An antibody at this site on a bacterial SprT-like domain-containing protein faces a mixed chemical problem. Acidic side chains line the helices, while an adjoining loop presents tryptophan, histidine and isoleucine. The binder has to cover nonpolar surface while supplying partners for the charged groups it removes from water.

Target sequence: MQVRMLGKRWRLRFVLNLGANRGDCDAPDRRAKEIRVAAGLRGEERLEVLIHELVHAAGWHIDESFVERFAADAARVLWRLGYRDARRSAKERR

Starting antibody Fv: VH: EVQLVESGGGLVQPGGSLRLSCAASGYTISIDYTHWVRQAPGKGLEWVARVFPLNGETSYNQKFKGRFTLSVDNSKNTAYLQMNSLRAEDTAVYYCARLAMAWWGQGTLVTVSS VL: DIQMTQSPSSLSASVGDRVTITCRSSQSIQSKFGRNLLHWYQQKPGKAPKLLIYTANRLESGVPSRFSGSGSGTDFTLTISSLQPEDFATYFCSQSLSTPYTFGQGTKVEIK

All structures and binding effects described here are computed, and none is measured. Antibody residues are marked HC (heavy chain) or LC (light chain), and unmarked residue numbers belong to the target. Numbering runs sequentially along each chain.

At the start, the heavy chain meets the target between H61 and R69. CDR-L1 reaches R22 and the acidic helices, and CDR-L2 contacts D24, W60 and H61. Each mutant is built on and compared with the baseline, the best design so far.

## HC L99V

With HC L99V in CDR-H3, binding is expected to stay level with the baseline. Valine is a carbon shorter than leucine but still rests against target H61, so the extra reach appears to add little. The baseline keeps leucine.

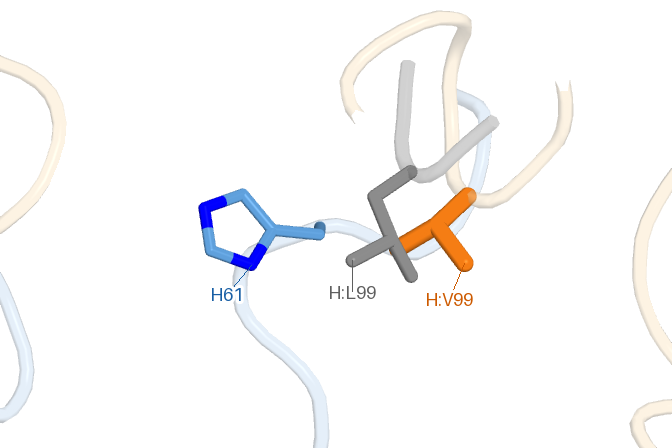
HC L99V beside target H61, with the old side chain in gray, the new one in orange and the target in blue. Here and below, any dashes link polar atoms that lie close in one sampled model; a bond that most other predictions lack is treated as absent in the text.

## HC L99G

Predicted affinity for HC L99G is improved. Glycine gives up leucine's packing against H61 and only grazes H61 and D63, while LC Y54 gains a hydrogen bond to the W60 backbone. Removing the side chain may give CDR-H3 room or flexibility that valine does not. This mutant becomes the baseline.

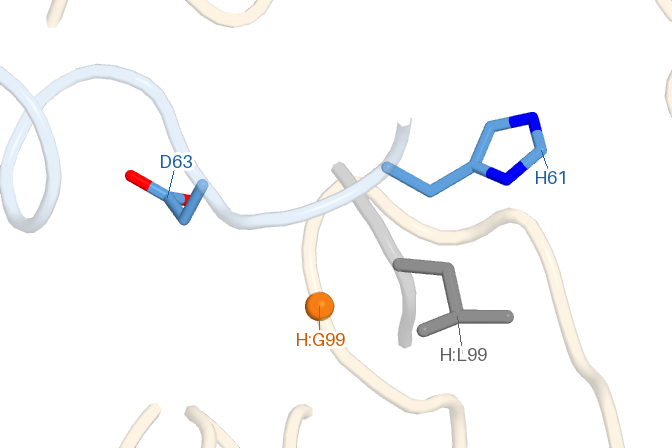
HC L99G with target H61 and D63.

## HC A100S

The computed verdict on HC A100S is inconsequential. This CDR-H3 position keeps its backbone-to-backbone hydrogen bond with H61, and serine adds a bond to the same backbone, but LC E60 stops packing against H61. A new hydrogen bond may only repay the cost of taking a hydroxyl out of water. Alanine stays.

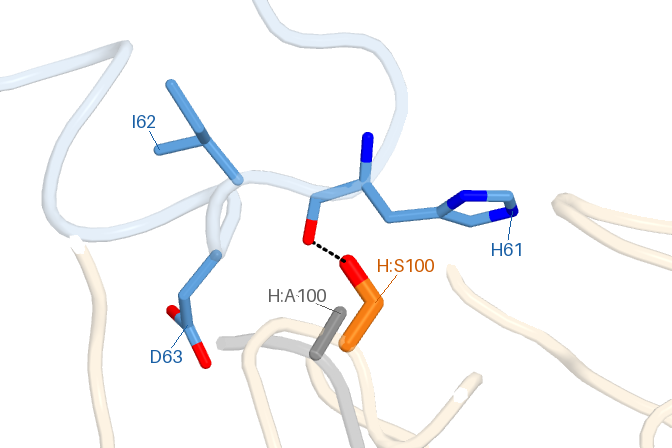
HC A100S with target H61, I62 and D63.

## LC Y54Q

The framework replacement LC Y54Q is expected to leave binding about where it is. Tyrosine lies against W60 and H61 and bonds to the W60 backbone, whereas glutamine scarcely reaches either. LC F33 also loses its packing with R22. These contacts seem dispensable, which cautions against crediting the tyrosine's bond for the earlier gain. The baseline is unchanged.

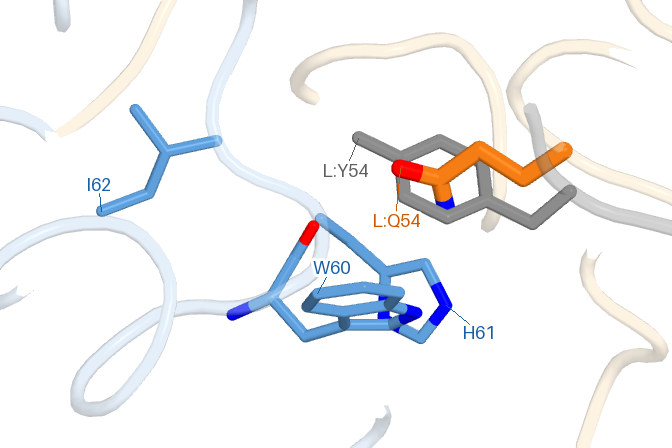
LC Y54Q with target W60, H61 and I62.

## LC S31N

For LC S31N in CDR-L1, modelled affinity improves. Serine hardly contacts the helical glutamates E64 and E68, while asparagine hydrogen-bonds to both. Its longer side chain ends in an amide that can donate to both carboxylates, which probably outweighs the loss of LC F33 packing against R22. The replacement is carried forward.

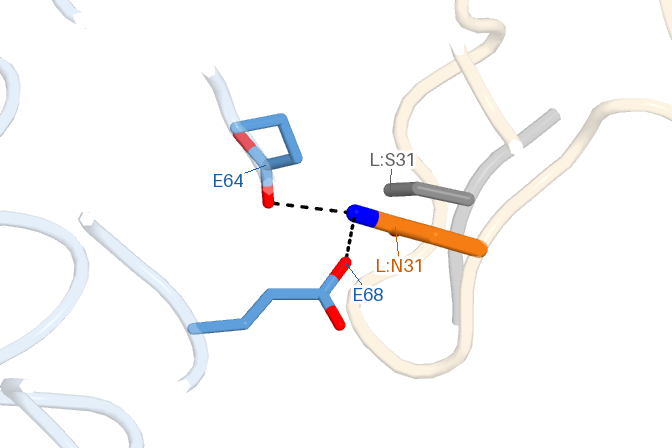
LC S31N with target E64 and E68.

## HC A102L

HC A102L in CDR-H3 is predicted to be detrimental. Alanine and leucine both sit against H61. Elsewhere, LC R35 gains packing with H52 and LC Y101 loses a hydrogen bond to D63. The larger side chain finds no new partner and may disturb the fit around the target loop, so alanine stays.

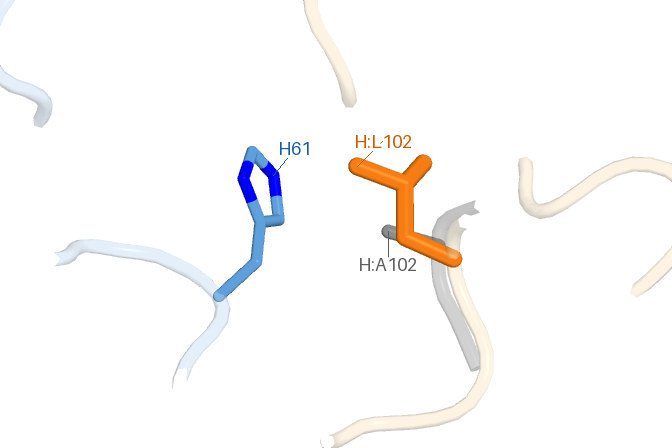
HC A102L with target H61.

## LC S61T

With LC S61T in CDR-L2, binding is expected to match the baseline. Either hydroxyl hydrogen-bonds to D29 in a target loop, and threonine's extra methyl group picks up no further contact. Serine is retained.

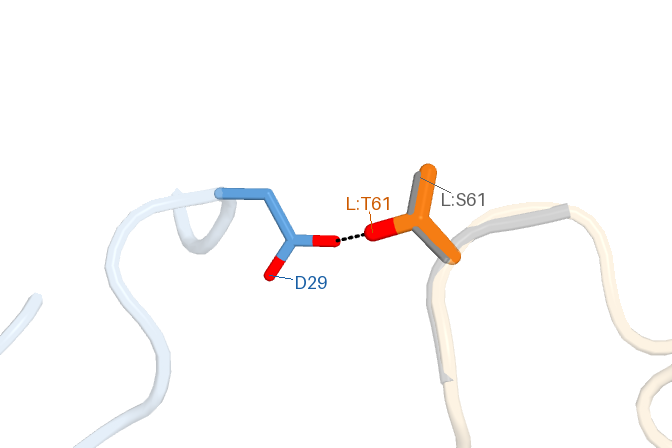
LC S61T with target D29.

## LC E60K

Predicted affinity for LC E60K is compromised. The CDR-L2 glutamate hydrogen-bonds to H61 and packs against it, while lysine finds no lasting contact. LC R35 trades a bond to H56 for packing with H52, and LC Y54 loses its bond to W60. A carboxylate plausibly suits H61 better than a positive amine, which cannot accept a hydrogen bond. Glutamate stays.

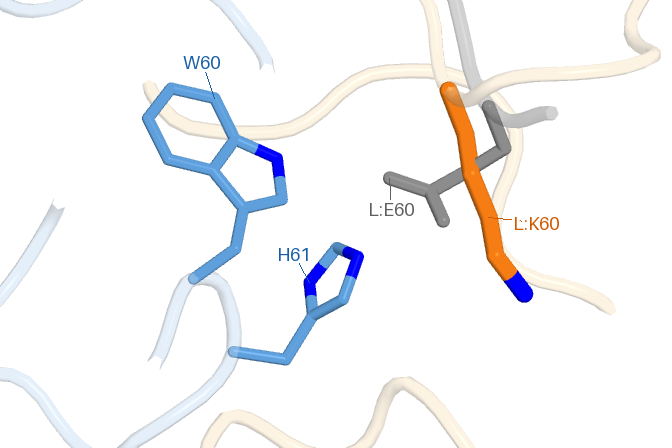
LC E60K with target W60 and H61.

## HC A102M

The computed verdict on HC A102M is detrimental. Methionine touches H61 as alanine does, and LC Y54 loses its bond to the W60 backbone. Since both flexible methionine and branched leucine fall behind, size is the likelier problem than shape. The baseline keeps alanine.

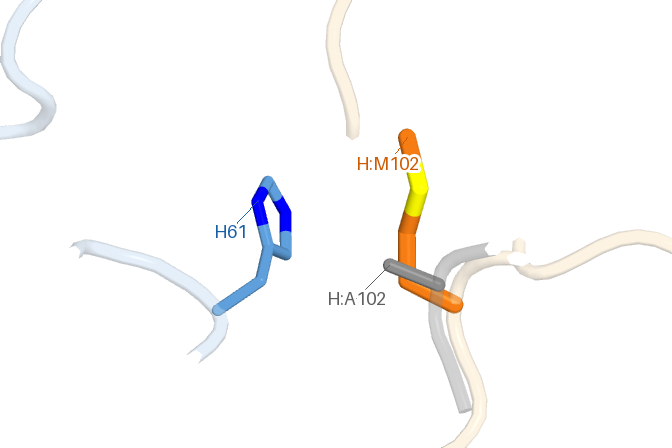
HC A102M with target H61.

## LC E60G

With LC E60G, binding is expected to decrease. Glycine loses the glutamate's hydrogen bond and packing with H61. LC Y54 again loses its W60 bond, and LC R35 gains contact with H52. Glycine brings no positive charge, so the missing glutamate contacts offer a common explanation for this mutant and the lysine one. Neither is kept.

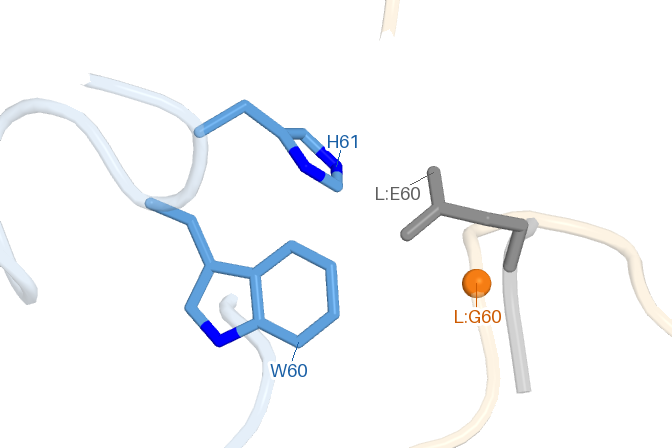
LC E60G with target W60 and H61.

## LC K32P

Modelled affinity for LC K32P in CDR-L1 is reduced. The backbone hydrogen bond to R22 survives, but proline cannot replace lysine's salt bridge with E48. Bonds from LC Y54 to W60 and LC Y101 to S65 also disappear. Lost charge, a constrained backbone or both could be responsible. Lysine stays.

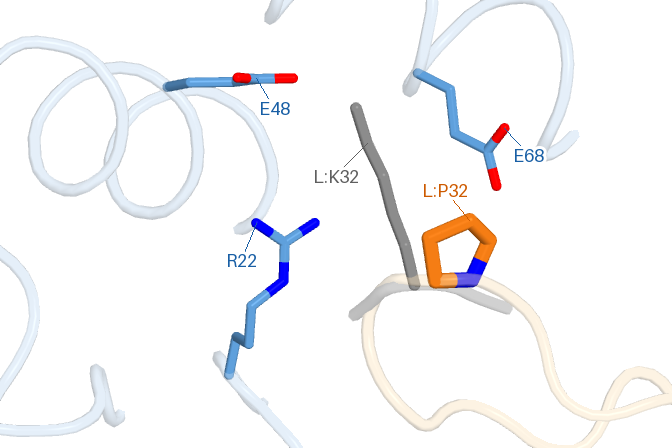
LC K32P with target R22, E48 and E68.

## HC G99P

HC G99P is predicted to be harmful. Proline presses against H61, I62 and D63, where glycine makes little contact. However, D63 loses its salt bridge with HC R50 and its hydrogen bond with LC Y101, and the LC Y54 bond to W60 goes too. As with leucine and valine, filling this space or restricting the backbone seems less favorable than leaving glycine, which remains.

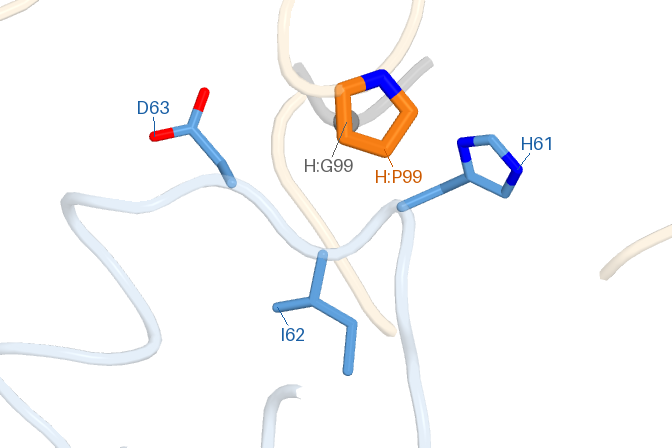
HC G99P with target H61, I62 and D63.

## HC F52L

With HC F52L in CDR-H2, binding is expected to hold level. Leucine packs against F66 just as phenylalanine does, suggesting that nonpolar surface is enough here without an aromatic ring. The baseline keeps phenylalanine.

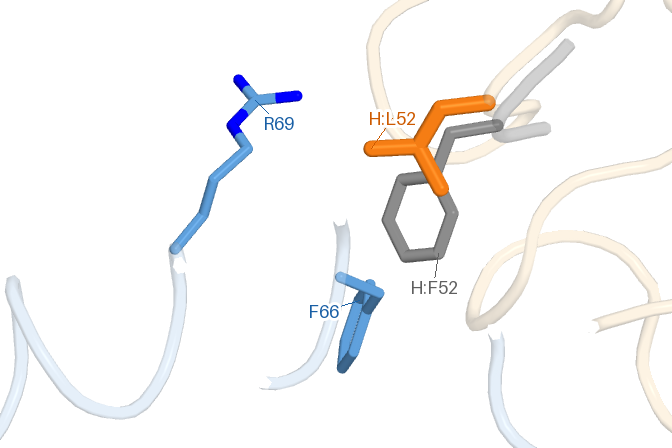
HC F52L with target F66 and R69.

## LC L37S

Predicted affinity for LC L37S in CDR-L1 is compromised. Leucine lies against E64, while the shorter serine makes no stable contact with the target. Even a charged residue such as glutamate has methylene groups to pack against, and leucine may supply that cover. It is retained.

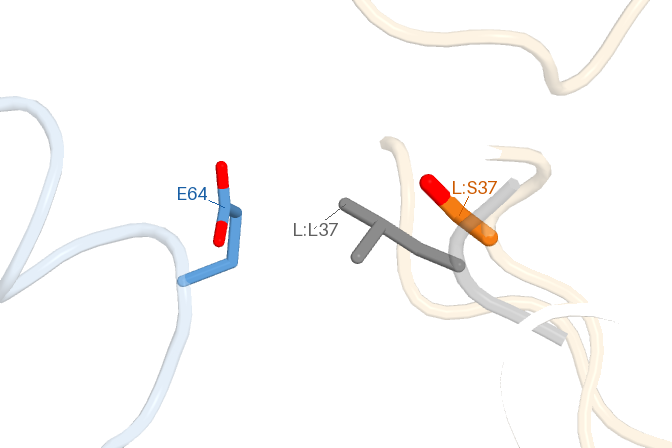
LC L37S with target E64.

## LC Y101E

The computed effect of LC Y101E in CDR-L3 is detrimental. Tyrosine hydrogen-bonds to D63 and S65 and packs against D63. Glutamate gives up these contacts and puts a negative charge near D63, probably adding repulsion. Bonds from LC R35 to H56 and LC Y54 to W60 are also lost, and new packing of LC N31 with E68 and LC R35 with H52 does not compensate. Tyrosine stays.

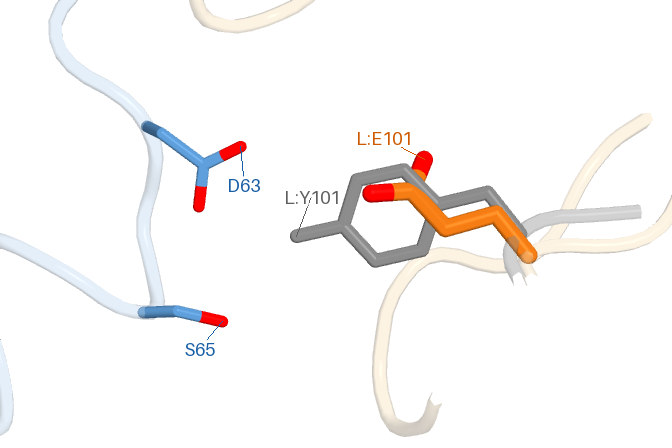
LC Y101E with target D63 and S65.

## HC D32Y

With HC D32Y in CDR-H1, binding is expected to increase. Aspartate packs only against I62, whereas tyrosine spans H61 and I62. HC I31 now reaches I62, and HC A100 gains packing and a backbone hydrogen bond with D63.

In exchange, D63 loses its HC R50 salt bridge and LC Y101 hydrogen bond, and LC Y54 loses its W60 bond. Broader coverage of the loop and less negative charge near an acidic surface may explain the net gain. This mutant becomes the baseline.

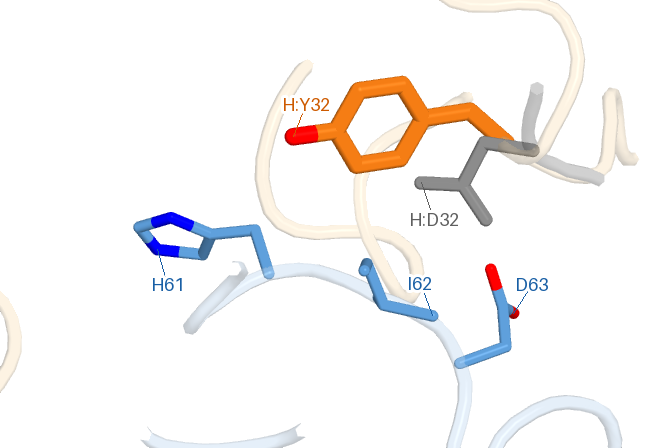
HC D32Y with target H61, I62 and D63.

## LC R58K

Modelled affinity for LC R58K in CDR-L2 is improved. Like arginine, lysine forms a salt bridge with D24, bonds to the C25 backbone and rests against W60. It also lies near the positive R36, which would ordinarily be unfavorable, so the contacts do not explain the gain. The replacement is carried forward.

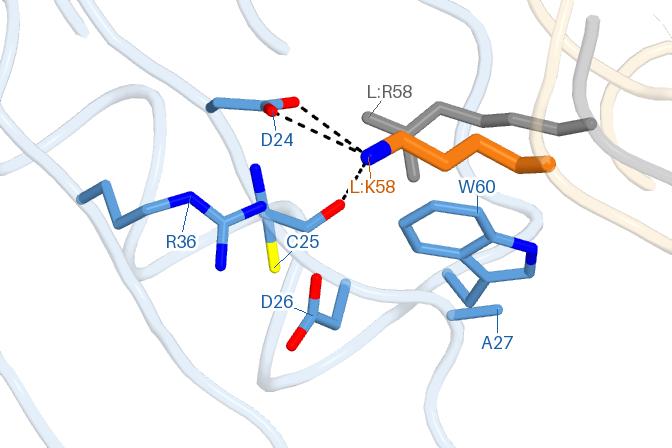
LC R58K with target residues including D24, C25, R36 and W60.

## HC Y32D

The reversion HC Y32D is predicted to be detrimental. Aspartate keeps contact with I62 and bonds to the D63 backbone, and LC Y101 regains its D63 bond. However, the ring's packing against H61 is gone, HC I31 loses I62 and F66, and HC A100 loses its bond to D63. Packing here again appears worth more than the recovered polar contacts, and tyrosine stays.

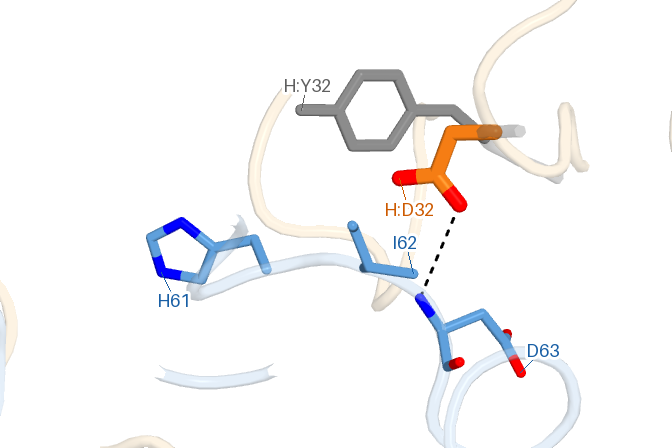
HC Y32D with target H61, I62 and D63.

## What the predictions favor

The best design combines HC D32Y, HC L99G, LC S31N and LC R58K. It is predicted to bind far better than the starting antibody, and its interface is modelled with confidence.

Final sequence: VH: EVQLVESGGGLVQPGGSLRLSCAASGYTISIYYTHWVRQAPGKGLEWVARVFPLNGETSYNQKFKGRFTLSVDNSKNTAYLQMNSLRAEDTAVYYCARGAMAWWGQGTLVTVSS VL: DIQMTQSPSSLSASVGDRVTITCRSSQSIQNKFGRNLLHWYQQKPGKAPKLLIYTANKLESGVPSRFSGSGSGTDFTLTISSLQPEDFATYFCSQSLSTPYTFGQGTKVEIK

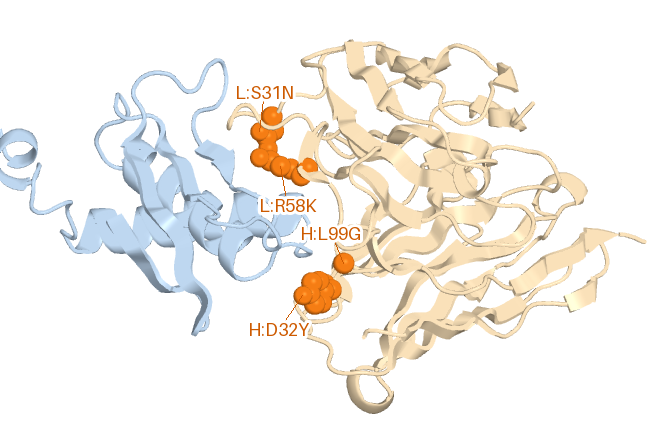
The final complex, with the target in pale blue, the antibody in pale orange and the side chains that differ from the start as orange spheres.

Around the target loop from W60 to D63, the predictions favor a broad aromatic side chain at HC 32 alongside small CDR-H3 residues: glycine at HC 99 and alanine at HC 102. H61 is best served by keeping glutamate at LC 60. Beside D24, lysine is preferred to arginine at LC 58, for reasons that remain unclear.

Along the helices, they favor an amide donor at LC 31 for E64 and E68, lysine at LC 32 for E48, leucine at LC 37 against E64, and tyrosine at LC 101 by S65. The packing of LC F33 and the salt bridges of LC R35 and HC E57 also support the modelled interface, though no replacement tests them.

The replacements tried at HC 52, HC 100, LC 54 and LC 61 make little predicted difference. The changes to avoid are bulk at HC 102, proline at HC 99 or LC 32, a negative charge at LC 101 beside D63, and loss of the side-chain contacts at LC 37 and LC 60.